The site considered here, on a methyltransferase domain-containing protein from Alphaproteobacteria, poses a problem of mixed chemistry. Leucines, isoleucines and a methionine offer a greasy surface spread over helices and loops, but arginine, asparagine and histidine lie among them. A 63-residue minibinder must cover the hydrocarbon while accommodating these polar groups. All structures and outcomes below are model predictions, and experiments might show otherwise.

The target sequence is MNGIFSPVLADIRKRNVGPQLRGRVLDFGCGVGRLCDLVAADRFVGVDTGEDVLAAARQRNPGYTFQPVSMLGQLGSFDTIVAMAVIGYFDDLSRLLGSFAEKLTPTGRIVITSPTRLAAHLHRIGRTVRLFGDDFYEADKTLPQRPEFEAASARAKLRIVEYQPFMLGLNQLVVISR

The starting binder is MVRFDENGEVTGDNPDEVREFEELFPLIKEFYDNLDPKQKKDFLKTLIKYLPDYKDKFRKYLK

This is the structural model for those sequences.
Amino acid sequence: MNGIFSPVLADIRKRNVGPQLRGRVLDFGCGVGRLCDLVAADRFVGVDTGEDVLAAARQRNPGYTFQPVSMLGQLGSFDTIVAMAVIGYFDDLSRLLGSFAEKLTPTGRIVITSPTRLAAHLHRIGRTVRLFGDDFYEADKTLPQRPEFEAASARAKLRIVEYQPFMLGLNQLVVISR
Amino acid sequence: MVRFDENGEVTGDNPDEVREFEELFPLIKEFYDNLDPKQKKDFLKTLIKYLPDYKDKFRKYLK
């Protein structure tokens, strides 16, 4: 079920992520391919787990490449790996970052957006009227913020090069490099 | 940092932050207005906890 104002929130996220999309881009957890507006088709690869979602993405974005996440090992290297609102589905952030690093070019970067703990608290208060819709995790896990991103990056032998809260602190942008 | 002036209008040094605030605040208010009284108290308390610099403005505009 979509949140009340999901299109506005998606647009704000795209404006914050767009400037970070360099070179060959992997959209990890691409959904229906909303980032395709910001990246030329010959620079874009989207991966997701759902075959119905990938079929919809292909229909919405003709000429763009969408593959199951299981094919990731066969897709080469990327200058930008983007993970928008997907890290909460993973138990081990450091391991996820390490797997992304294996797919980066030598100067490549990981770009993550994630809801913050403020967003999680507000979402729980008004469950009957969803503020974030499908863009928010329903898990009970504590969401990582800057210290957890720093620790996980360090364990993966990576470093944070930008950290920027946005949406009045409801969301966070993290850029990570070697 | 986004601020409220004497007339309650949104201002700030960073145009991108002001734009985001102007886009978000109506959404926050509509969400808030649909909460029951206990939820409203908890929501406002949470906003003030995380955004204490805006405390007086939230209390004024999220009644």

The binder's first helix lies against target Ile12, Arg15, Met167 and Leu168, and its second against target Leu118, His121, Leu122 and Ile125. Each round is compared with the working design, the best found up to that point.

For the F21L/Q39Y variant, predicted binding deteriorates sharply. Binder Phe21 rests against target Leu168, while Gln39 grazes target Ile125 and Gly126. The variant cannot be placed reliably, so a lost aromatic contact and added bulk beside the target helix both remain possible causes.

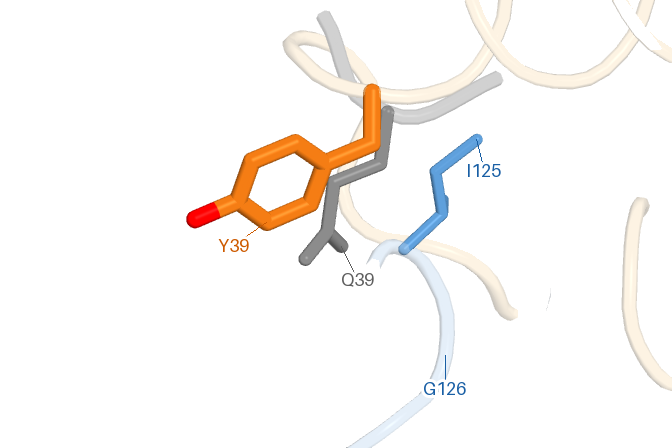
Q39Y near target Ile125 and Gly126, with the old side chain in gray, the new one in orange and target residues in blue. Throughout, dashed lines are the polar contacts of just the one model drawn; a bond that most other predictions lack is treated as absent in the text.

The model says F21Y/E23P greatly weakens the interface. Binder Glu23 ordinarily touches target Ile12 and forms a salt bridge with Arg15. Proline removes that charge and tends to disrupt helices, while tyrosine adds a hydroxyl near target Leu168. No dependable pose emerges to distinguish these effects.

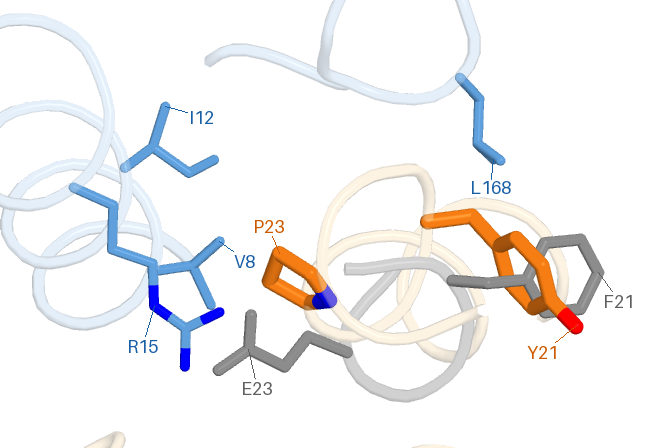
E23P and F21Y with target Val8, Ile12, Arg15 and Leu168.

On this prediction, V10I/T46V would make binding much weaker. Binder Val10 has no lasting contact with the target, whereas Thr46 sits against target His121 and Leu122. Valine resembles threonine in shape but lacks its hydroxyl, which might matter beside histidine, although the variant's placement is too uncertain to tell.

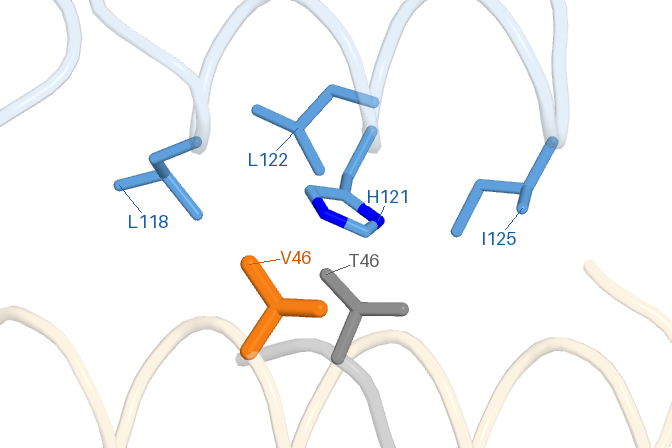
T46V with target Leu118, His121, Leu122 and Ile125.

Predicted binding after R19Q/E23Q/L24P is far weaker, again without a reliable pose. Glutamine at 19 removes a like charge near target Arg15, but glutamine at 23 forfeits the salt bridge to it. Proline probably also distorts the first helix where binder Leu24 meets target Ile12, Met167 and Leu168.

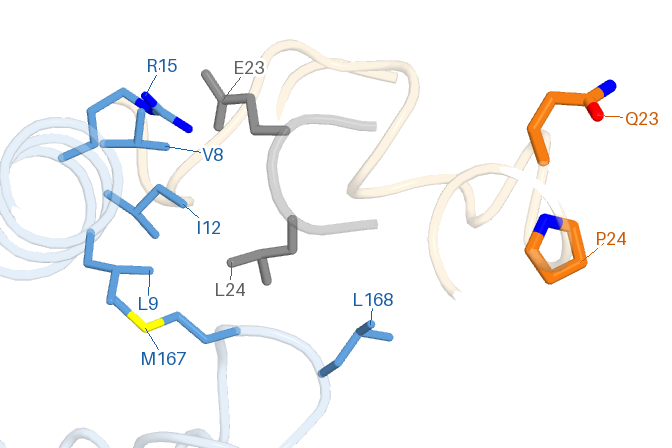
E23Q and L24P, overlaid on the earlier design's pose, with target Ile12, Arg15, Met167 and Leu168.

If V2L/F31A/D53Q is introduced, the computed verdict for binding is improvement. Binder Phe31 had touched target Leu131; the smaller Ala31 meets target Phe5, and binder Phe43 now reaches Leu131. Removing the ring may let the surfaces settle together. However, binder Leu2 also newly brushes target Leu168, and Gln53, though out of contact, alters the charge, so the credit cannot be assigned. This becomes the working design.

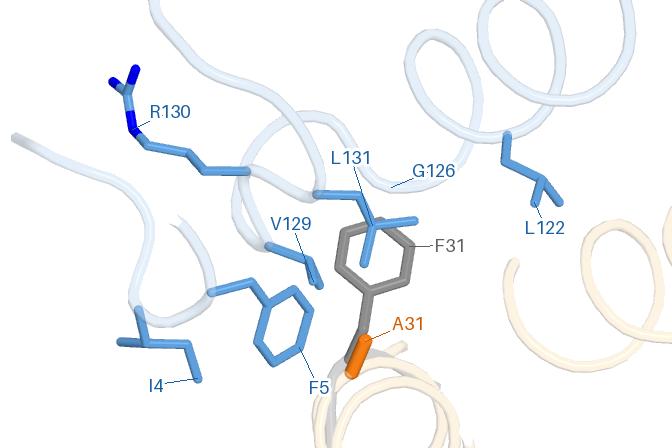
F31A with target Phe5, Leu122, Gly126 and Leu131.

The D16Q/F58L variant is also kept, as it is predicted to bind better. Binder Gln16 lightly touches target Arg15 and Asn16, which the shorter aspartate did not steadily reach, and binder Gln39 settles against target Ile125. Position 58, in the third helix, stays clear of the target. Such modest changes explain the gain only in part.

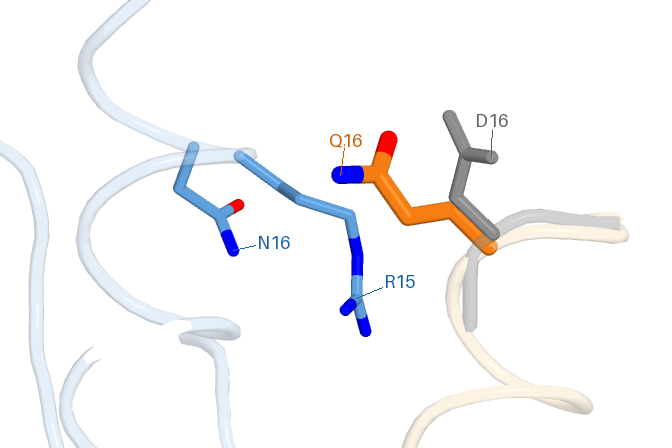
D16Q beside target Arg15 and Asn16.

For the F21H/L51Y variant, binding probably deteriorates. Binder His21 retains the contact with target Leu168, while Tyr51 exchanges leucine's contact with target Leu118 for a hydrogen bond to the Leu168 backbone. Binder Gln16 and Tyr50 gain hydrogen bonds too, but Gln39 leaves target Ile125. The new polar interactions may not repay the loss of hydrophobic cover.

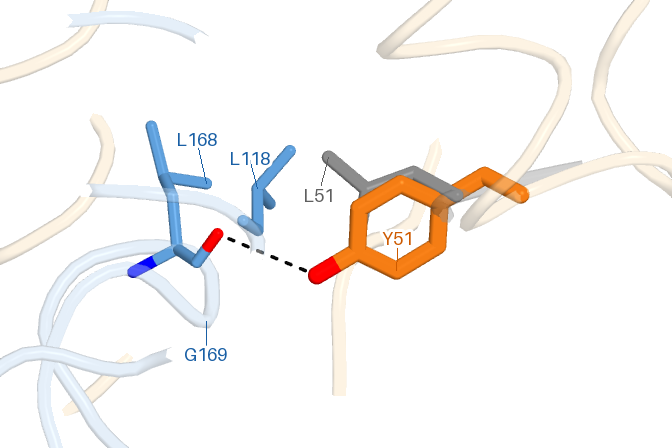
L51Y with target Leu118, Leu168 and Gly169.

According to the model, R19E/Y50M weakens the interface considerably. A glutamate might seem a better neighbour for target Arg15, yet binder Glu19 loses the contact that arginine made despite its like charge. Met50 still touches target Leu118, but binder Leu51 no longer does. Thinner packing at either place could be responsible.

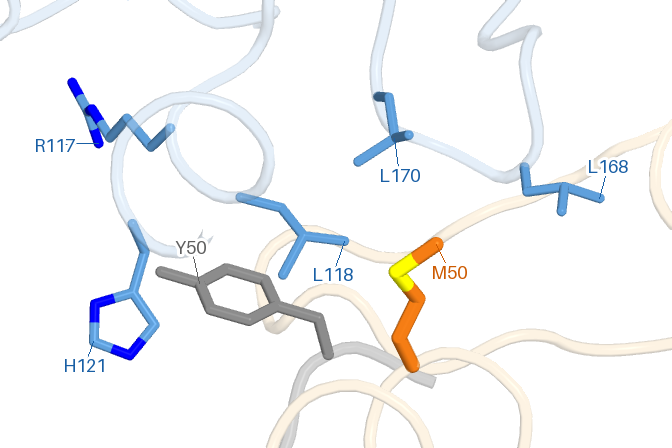
Y50M with target Arg117, Leu118 and His121.

A31F/Q39I would, on this prediction, make binding much weaker. In the working design, binder Ala31 now lies against target Leu131, and Gln39 hydrogen-bonds to the backbone of target Ile125. Phe31 merely skims target Gly126, while Ile39 touches Ile125 and Val129 but has no side-chain donor for that bond. New contacts from binder Leu51 and Tyr54 to target Leu168 apparently do not compensate.

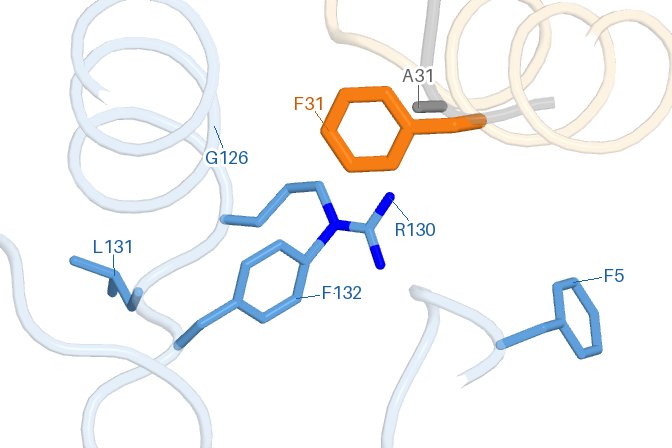
A31F with target Phe5, Gly126 and Leu131.

Binding after E20W/L24M/T46N is expected to be far weaker, and no credible pose is found. Binder Glu20 normally touches target Ile12 and hydrogen-bonds to Asn16 and the Met167 backbone, an arrangement tryptophan is unlikely to reproduce. The accompanying replacements also alter side chains facing target Leu168 and Leu122, leaving the cause unresolved.

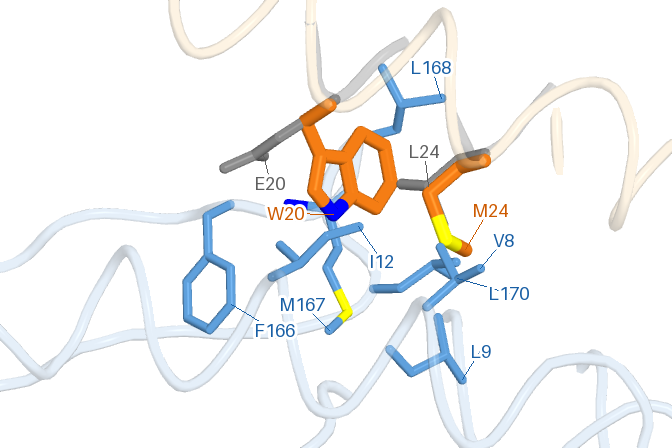
E20W and L24M, overlaid on the earlier design's pose, with target Ile12, Phe166, Met167 and Leu168.

With E23W/L24I, the predicted verdict is severe impairment. Tryptophan would relieve binder Glu23's proximity to the like-charged target Asp11, but sacrifices the salt bridge to Arg15. Isoleucine meanwhile reshapes the side chain facing target Ile12, Met167 and Leu168. The resulting complex is too uncertain to interpret further.

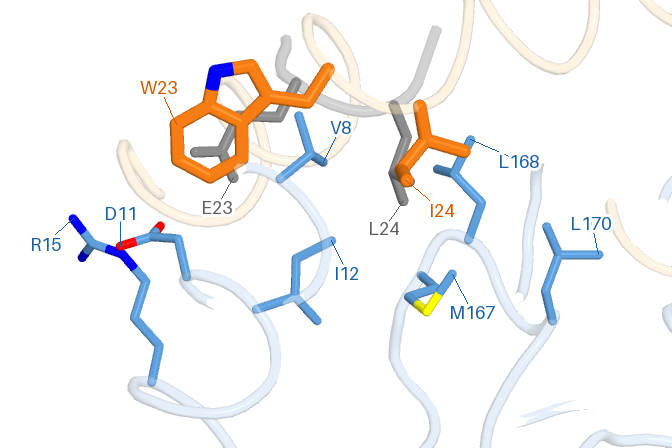
L24I and E23W with target Asp11, Ile12, Arg15, Met167 and Leu168.

The L24V/Y61T variant is modelled to bind better and becomes the working design. Binder Val24 gives up target Ile12 but keeps Met167 and Leu168. Around it, binder Glu20 gains target Phe166, Phe25 reaches Leu168, and Tyr50 hydrogen-bonds to His121. A shorter side chain may let the helix sit closer to the target loop, although Thr61, itself out of contact, could contribute through the fold.

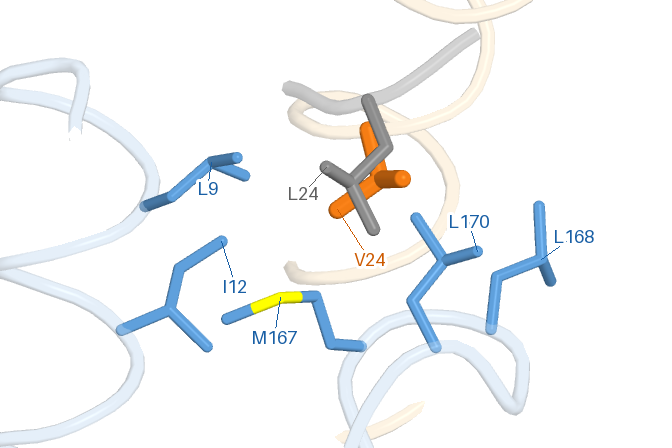
L24V with target Ile12, Met167, Leu168 and Leu170.

For I28Y/A31F, binding probably worsens. Binder Ile28 only grazed target Leu168 and Leu170; Tyr28 engages both, reaches Leu122 and hydrogen-bonds to the Leu168 backbone. Phe31 spreads from target Leu131 to Phe5, Gly126 and Val129. Yet binder Phe43 loses target Ile125, and Tyr50 loses His121. The rings may enrich their own surroundings while displacing the second helix.

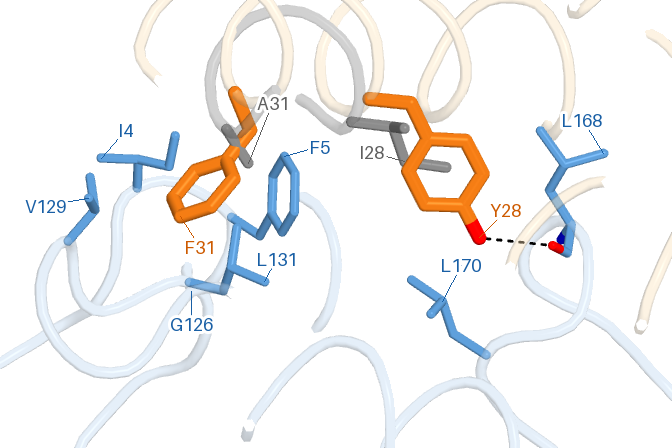
I28Y and A31F with target Phe5, Val129, Leu131, Leu168 and Leu170.

The model indicates that E23W/Y50D weakens the interface greatly, leaving no trustworthy pose. The salt bridge to target Arg15 is again removed. Aspartate is also probably too short and polar to replace binder Tyr50, which lies along target Arg117, Leu118 and His121 and hydrogen-bonds to the histidine.

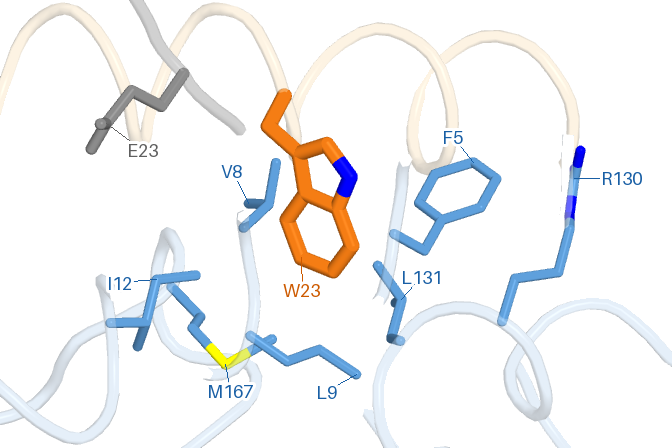
E23W with target Val8, Leu9, Ile12 and Met167.

On this prediction, Q16E/V24I/T46V would leave binding much weaker. Binder Ile24 and Val46 keep their predecessors' partners, and Glu16 brushes target Arg15, where Gln16 no longer made steady contact. The visible loss is at binder Glu20, which releases target Ile12 and Asn16. Extra bulk at 24 or the nearby negative charge at 16 might dislodge it.

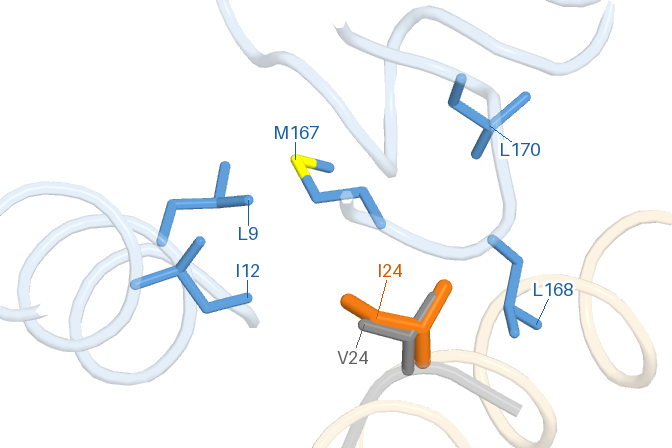
V24I with target Leu9, Ile12, Met167 and Leu168.

Computed binding after R19E/E20R is far weaker, with no reliable placement. The swap preserves net charge but puts arginine where binder Glu20 hydrogen-bonds to target Asn16 and the Met167 backbone, and removes binder Arg19 from target Arg15. This suggests that the position of each group matters more than overall charge.

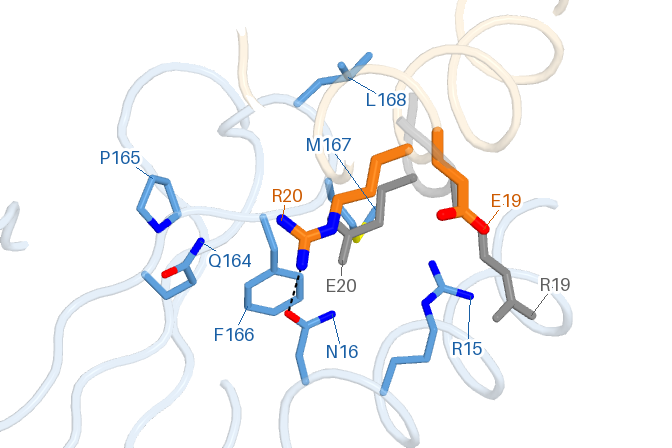
E20R and R19E with target Arg15, Asn16, Phe166 and Met167.

The best design overall carries V2L/D16Q/L24V/F31A/D53Q/F58L/Y61T. It has a confidently modelled interface and is predicted to bind far better than the starting binder.

Its sequence is MLRFDENGEVTGDNPQEVREFEEVFPLIKEAYDNLDPKQKKDFLKTLIKYLPQYKDKLRKTLK

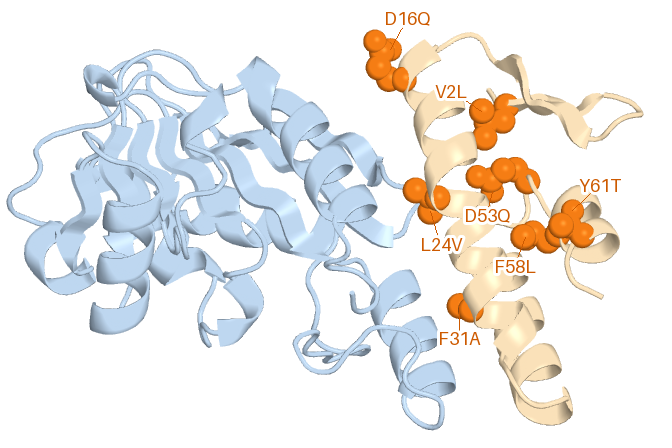
The final complex, with the target in pale blue, the binder in pale orange and side chains that differ from the start as orange spheres.

Because replacements always came in groups, the preferences of individual positions remain inferences. On the binder's first helix, the predictions favor glutamates at 20 and 23, the former hydrogen-bonding to target Asn16 and the Met167 backbone and the latter pairing with Arg15, with Arg19 retained alongside. They favor Phe21, Phe25 and a compact Val24 around target Leu168, Leu27 against target Val8 and Leu9, and a small Ala31 beside target Leu131.

Along the second helix and the following loop, the favored pattern is a hydrogen-bonding Gln39 with Asp42 beside target Ile125, hydrophobic Phe43 and Leu47 over Leu122, Thr46 and an aromatic, hydroxyl-bearing Tyr50 at His121, and Leu51 against Leu118. The predictions argue against proline in the first helix, loss of either glutamate, and large rings at 28 and 31, where added local contacts come with losses elsewhere.